Replacements in an antibody Fv against a DUF1659 protein

The starting design was an antibody Fv that sat across helix, strand and loop residues of its target, a DUF1659 domain-containing protein from Jeotgalibacillus. The structures and binding effects described here are model predictions, and experiments might show something different.

Target: MAVSYVSDVKLRLVFEDGLKQDGTPVLKRKTLSRIRFAATADQLHNTAQALSSLCSYSLIDTERVETSGIQPF

Starting design: VH: EVQLVQSGAEVKKPGSSVKVSCKASGGTFSNYGYSWVRQAPGQGLEWMGVINSKKGFINYAQKFQGRVTITADESTSTAYMELSSLRSEDTAVYYCARWSFVPPNPFYWGQGTLVTVSS VL: NFMLTQPHSVSESPGKTVTISCTRSSGDYIPLDIQWYQQRPGSAPTTVIYEDDKRPSGVPDRFSGSIDSSSNSASLTISGLKTEDEADYYCQSLDVSTLSLVFGGGTKLTVL

Co-folded model of the target and the binder:
Amino acid sequence: MAVSYVSDVKLRLVFEDGLKQDGTPVLKRKTLSRIRFAATADQLHNTAQALSSLCSYSLIDTERVETSGIQPF
Amino acid sequence: EVQLVQSGAEVKKPGSSVKVSCKASGGTFSNYGYSWVRQAPGQGLEWMGVINSKKGFINYAQKFQGRVTITADESTSTAYMELSSLRSEDTAVYYCARWSFVPPNPFYWGQGTLVTVSS
Amino acid sequence: NFMLTQPHSVSESPGKTVTISCTRSSGDYIPLDIQWYQQRPGSAPTTVIYEDDKRPSGVPDRFSGSIDSSSNSASLTISGLKTEDEADYYCQSLDVSTLSLVFGGGTKLTVL
Repeated sequence: MAVSYVSDVKLRLVFEDGLKQDGTPVLKRKTLSRIRFAATADQLHNTAQALSSLCSYSLIDTERVETSGIQPF
Repeated sequence: EVQLVQSGAEVKKPGSSVKVSCKASGGTFSNYGYSWVRQAPGQGLEWMGVINSKKGFINYAQKFQGRVTITADESTSTAYMELSSLRSEDTAVYYCARWSFVPPNPFYWGQGTLVTVSS
Repeated sequence: NFMLTQPHSVSESPGKTVTISCTRSSGDYIPLDIQWYQQRPGSAPTTVIYEDDKRPSGVPDRFSGSIDSSSNSASLTISGLKTEDEADYYCQSLDVSTLSLVFGGGTKLTVL
């Protein structure tokens, strides 16, 4: 039996910088590390919206990225 | 190559205004934010505000709200900072700095502009 | 909303290693990246570390940055000290709540 535990949380912002030659979007990502585990979706959303005003590209997605350790029983 | 070239030193009287320019080369001007940071003699770095003209975003440090105006002219690739109602404690070197949050870039600093406020 | 606290001065001999600390007064749920600037007397600042531990092109690898989340602090480490490293060093971060830059008070490095 194994157990998992959250060992890290990151906030990833996804921005659009126009289109590629084939018409798909050019994406740029900014990842913020060491997010407190208790950070809520509202807090992450509000932070991403605030930071987007500092970036010349359009924010199109906000992602919570969790890493979980798995320990064997 | 990134270069930020600022206007020359100025001597001002109390109560007047100063406008410092920062001409950028290297890259597309509108893709970056431009911050203004000052340093009084013997003191540390003090942030004044930022502009990102593509987003139409301008933000000022509360200490300077009402006295500082930051603008940009994309056609000349130049950022400006104007400080009004000058006092002797506004004597400082004023720096512009280019930055980008995405993609992350190191700050590139202008050479600085000395503004001396004396009677 | 937070302050960055640095020691006022540090000193060390040529060839040795020095570490300059930068402690954040309070934690946020999203701690943003730390930058480090070097300012030689009479000169504009230059970036020696950005995004916690990255070096801009032209900065020697004897400059390194690190984060210690348990003490809410960042460190600039300079190994193989040279006399030309004598300068003021500032840490800086972004305060999300105000969208403003926060600078540490600066550390004078003397190379004896």

Antibody residues carry H: or L: for the heavy or light chain, and target residues have no prefix. Numbering runs sequentially along each chain.

The light chain's first binding loop, CDR-L1, lay along R34 to R36, with L:I30 against hydrophobic target residues. Nearby, L:D33 and L:E51 formed salt bridges with K30, and L:D52 formed one with R34. The heavy chain's CDR-H3 covered F15, K30, L51 and Y57, while CDR-H2 hydrogen-bonded to the backbone between S52 and Y57.

The first trial, L:P31Y, replaced a CDR-L1 proline that rested on R34. It ranked about level with the start and was not kept. The tyrosine reached L32 and I35, but L:Y29 let go of A39 and Q43, so the gains and losses may have cancelled.

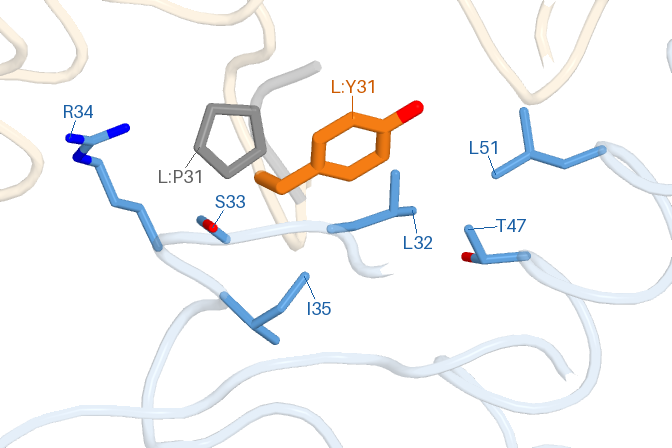
L:P31Y with the old side chain in gray, the new one in orange, and target residues including L32, R34 and I35 in blue. Dashes in these pictures mark polar contacts in a single prediction; a bond that most other predictions lack is treated as absent in the text.

Next, L:L99F enlarged a CDR-L3 leucine that touched A50 and L54. The variant was predicted to bind worse and was dropped. Phenylalanine held only A50, and H:N52 lost its hydrogen bond to the L54 backbone. The flat ring probably fitted this helix surface less well than leucine.

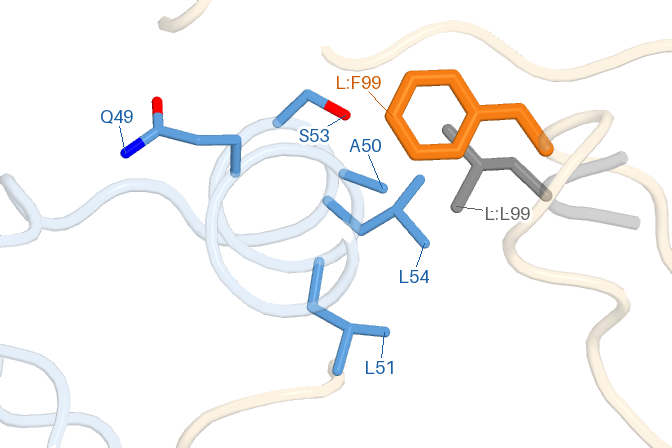
L:L99F beside target residues A50, L51, S53 and L54.

In the same loop, L:V96L lengthened a valine lying against T47. Predicted binding hardly changed, so valine stayed. Leucine added L51, but L:I30 came away from L32 and I35, which suggests that packing was merely redistributed.

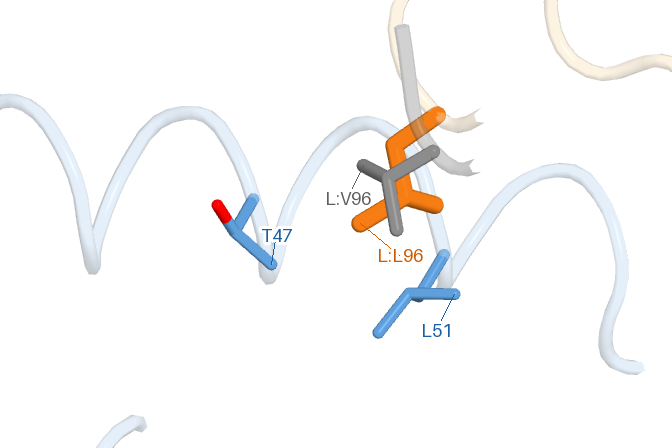
L:V96L with target residues T47 and L51.

H:V102M altered a CDR-H3 valine that met F15, K30, C55 and Y57. It was predicted to be tolerated without benefit and was set aside. Methionine extended to K28 and R29 as well, while the salt bridge from L:E51 to K30 disappeared. That loss, or the cost of ordering a flexible side chain, may have offset the extra reach.

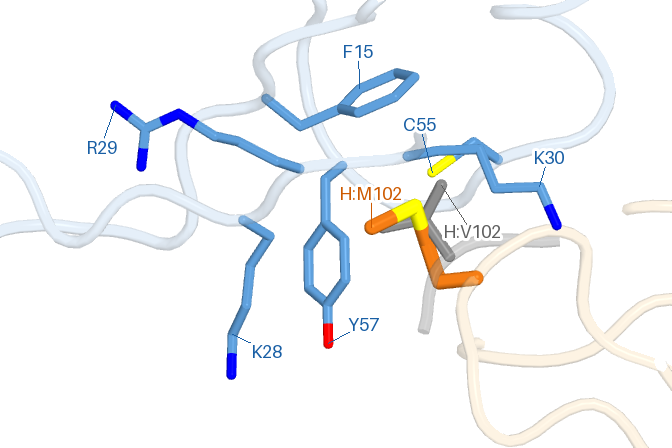
H:V102M among target residues F15, K28, R29, K30, C55 and Y57.

L:P31E put an acidic residue in place of the proline on R34. This was predicted to stabilize the complex, and it became the best design so far. The glutamate's backbone hydrogen-bonded to that of R34, and the backbone of L:L32 also gained a bond to R34. Removing proline frees a backbone NH, but tyrosine had done that without benefit. A negative charge near the arginine may therefore have mattered, although the glutamate showed no salt bridge.

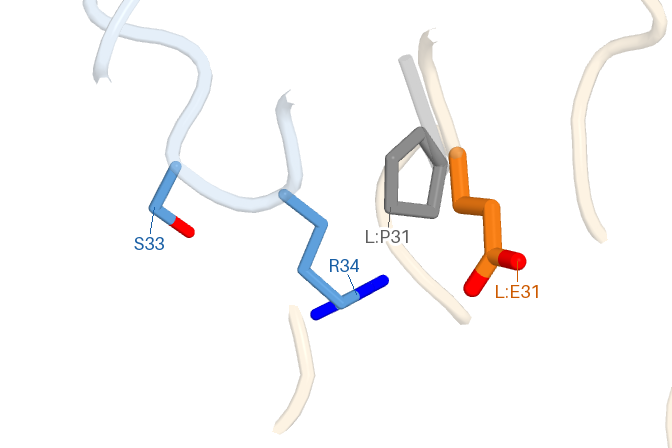
L:P31E next to target residues S33 and R34.

With L:E31 in place, H:F101I removed a CDR-H3 ring that leaned on K30 and L51. The ranking was about the same, and phenylalanine was retained. Isoleucine kept both contacts and added L54, so a bulky hydrophobic group seemed sufficient here, aromatic or not.

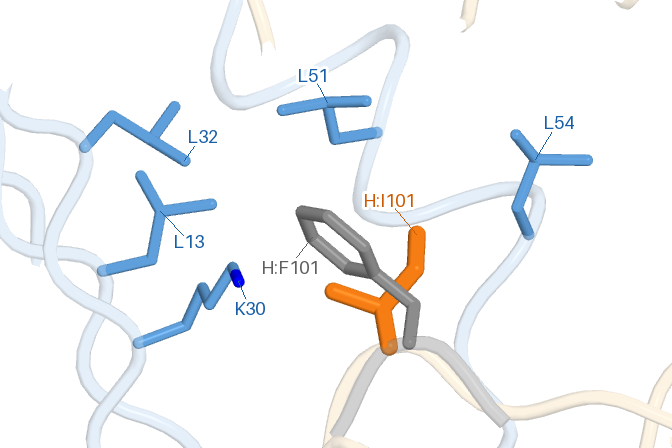
H:F101I with target residues L13, K30, L32, L51 and L54.

L:Y29T shortened a tyrosine that touched A39, Q43 and L44, hydrogen-bonded to Q43 and T47, and paired its backbone with that of R36. The replacement was expected neither to help nor to hurt, and was not adopted. Threonine kept only A39 and the backbone pairing, while L:I30 picked up L44. The main chain may have counted for more than the ring at this position.

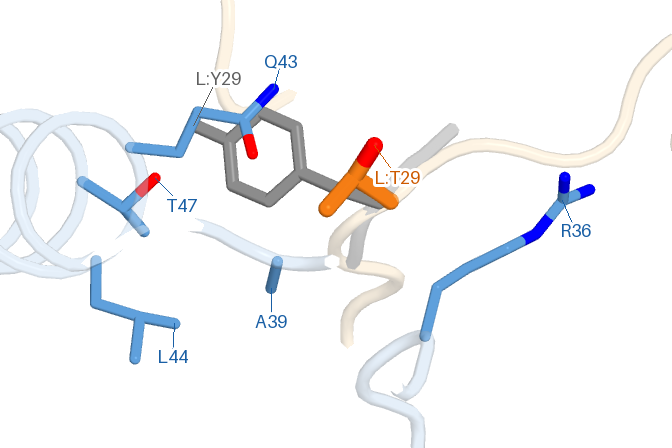
L:Y29T near target residues R36, A39, Q43, L44 and T47.

In CDR-H1, H:S30R replaced a serine that only grazed S56. It ranked alongside the best design so far and was left behind. H:K54 gained a hydrogen bond to the S56 backbone, but the arginine found no lasting partner, probably because it lay at the edge of the interface.

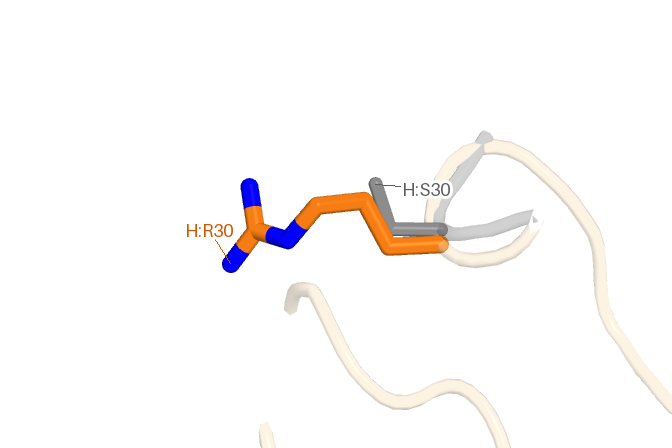
H:S30R, with no target residue close enough to be drawn.

L:E31M exchanged the glutamate paired with the R34 backbone for an uncharged residue of similar length. It was predicted to destabilize the complex, so glutamate stayed. Methionine preserved the pairing, added another hydrogen bond through its backbone and lay against R34, so these contacts do not explain the decline. Loss of the negative charge is a plausible cause.

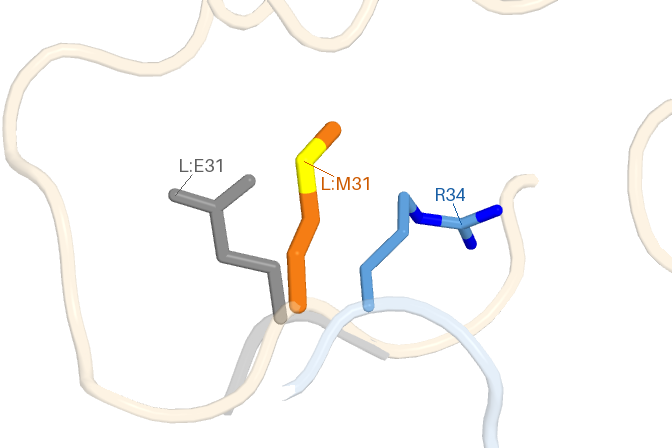
L:E31M beside target residue R34.

L:I30V trimmed a methyl group from the isoleucine touching L32, I35 and T47. The change was predicted to be neutral and was not carried forward. Valine lost L32, but L:L32 gained L51 and H:F101 gained L13, perhaps making up the difference.

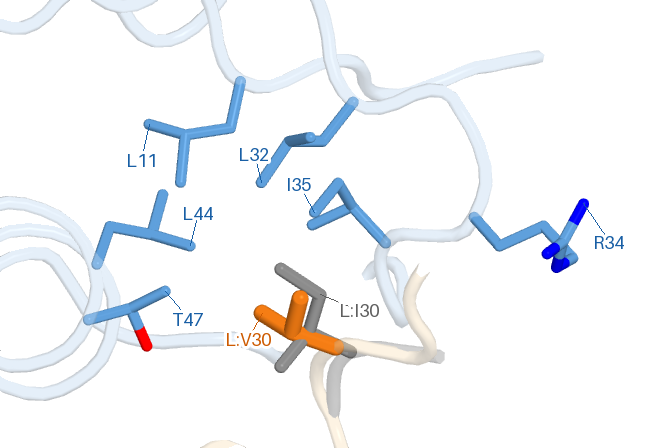
L:I30V with target residues including L32, I35, L44 and T47.

H:V102F placed a ring where valine met F15, K30, C55 and Y57. This variant was predicted to bind better and became the best design so far, carrying L:P31E + H:V102F. Phenylalanine added K28 and R29, and the neighbouring H:F101 gained both packing and a backbone hydrogen bond with L54, which H:W99 released. Methionine had reached the same target residues without benefit, so the ring's rigid shape, and how it seated the loop, probably mattered more than reach alone.

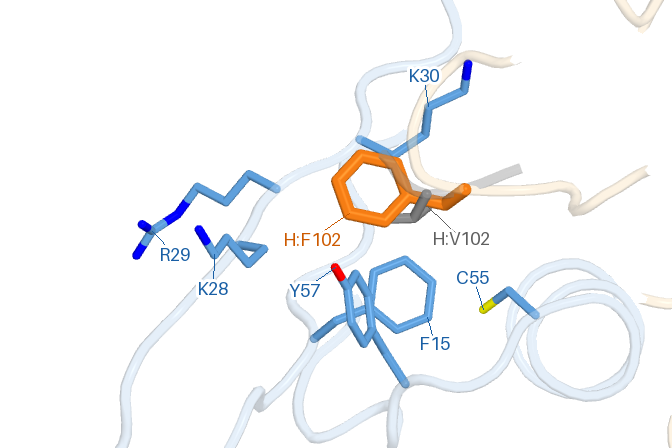
H:V102F among target residues F15, K28, R29, K30, C55 and Y57.

On that background, L:E31L replaced the glutamate, which now lay against R34 as well as bonding to it through the backbone. The design ranked far lower and was discarded. Leucine only brushed S33 and R34, and the hydrogen bond from L:L32 to R34 vanished too. Losing the charge and the backbone bonds together could explain so large a drop.

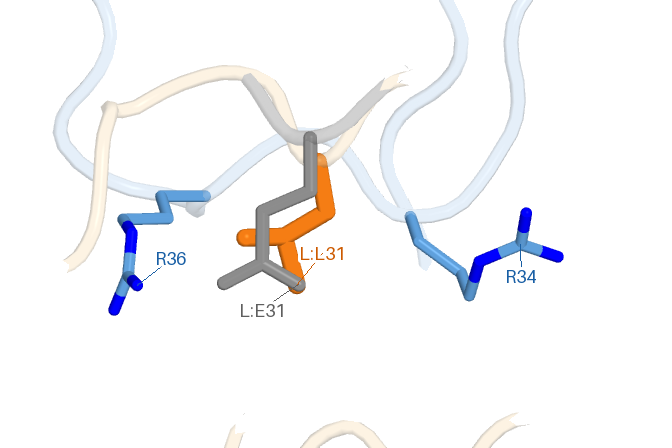
L:E31L near target residues R34 and R36.

H:P103K changed the CDR-H3 proline resting on Y57. It was predicted to be severely damaging, and proline was kept. Lysine made no stable contact, and H:F101 lost its hold on L32 and L54, including the backbone bond. The proline likely braced the loop in a shape that its neighbours depended on.

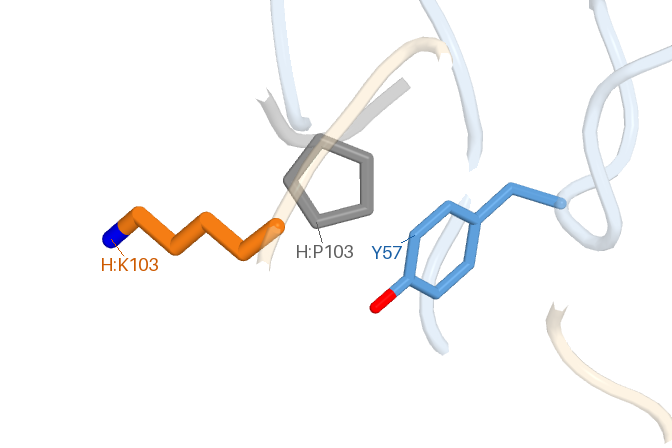
H:P103K beside target residue Y57.

L:E31P restored the original proline in place of the glutamate bonded to R34, leaving H:V102F as the only replacement. This was expected to hurt binding and was not kept. Proline touched S33 but made no bonds to R34, and both L:I30 and L:L32 slipped off target L32. The glutamate thus appeared to contribute even with the new heavy-chain ring present.

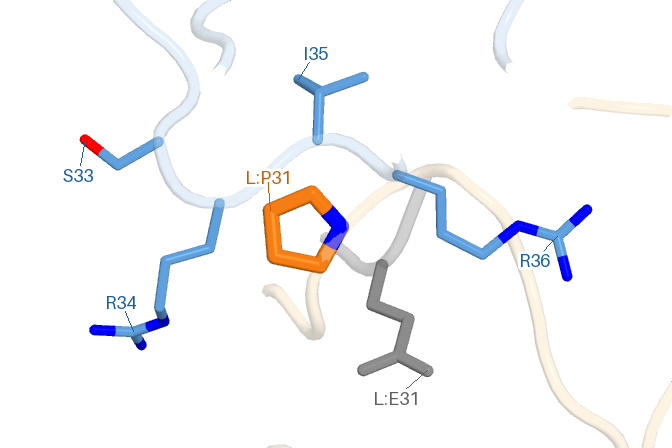
L:E31P with target residues S33, R34, I35 and R36.

H:I58T changed a CDR-H2 isoleucine that had no persistent contact with the target. Predicted binding was essentially unchanged, and isoleucine remained. Threonine also stayed off the target, which probably explains the indifference, despite new contacts from H:N52 to the C55 backbone and from L:Y29 to L44.

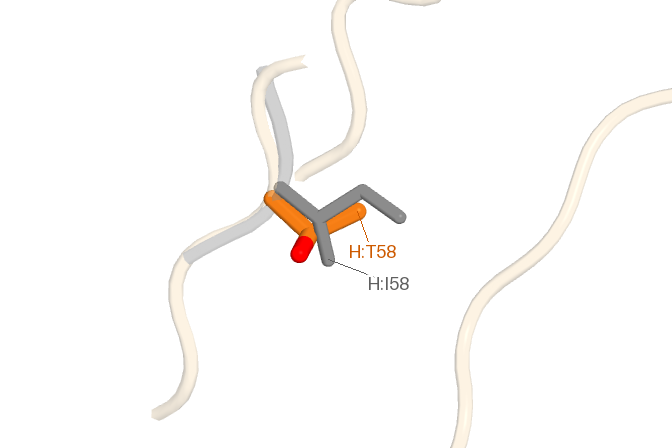
H:I58T, with no target residue near enough to appear.

The best design overall was L:P31E + H:V102F. It ranked far higher than the start, and its interface was predicted with confidence.

Final design: VH: EVQLVQSGAEVKKPGSSVKVSCKASGGTFSNYGYSWVRQAPGQGLEWMGVINSKKGFINYAQKFQGRVTITADESTSTAYMELSSLRSEDTAVYYCARWSFFPPNPFYWGQGTLVTVSS VL: NFMLTQPHSVSESPGKTVTISCTRSSGDYIELDIQWYQQRPGSAPTTVIYEDDKRPSGVPDRFSGSIDSSSNSASLTISGLKTEDEADYYCQSLDVSTLSLVFGGGTKLTVL

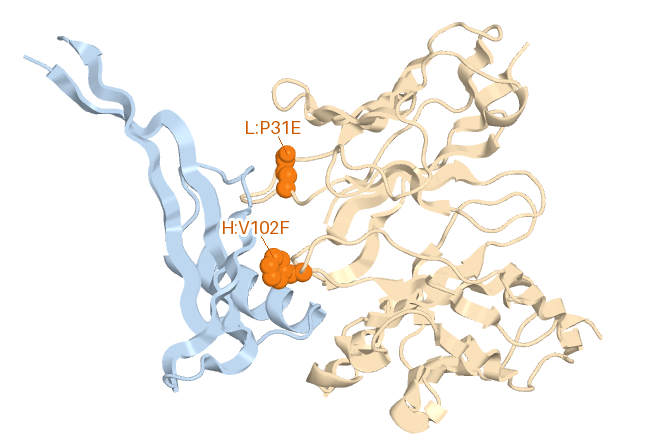
The whole final complex, with the target in pale blue, the binder in pale orange, and the side chains of L:P31E + H:V102F as orange spheres.

Against this target, the predictions favor a binder that holds two patches. Along R34 to R36, they favor backbone pairing by CDR-L1, with glutamate at L:31 preferred over proline and the other uncharged residues tried. Smaller side chains were tolerated at L:29 and L:30. The acidic residues facing K30 and R34, and the bonds from H:K55 to the target backbone, remained in the final design but were never tested by replacement.

At the patch around F15, L54 and Y57, the predictions favor a bulky hydrophobic residue at H:101, an aromatic ring at H:102 and proline at H:103. They argue against lysine in place of that proline, phenylalanine at L:99, and giving up the glutamate at L:31, especially for leucine. Extra contacts alone were often not enough: both predicted gains came with new hydrogen bonds between the backbones of binder and target.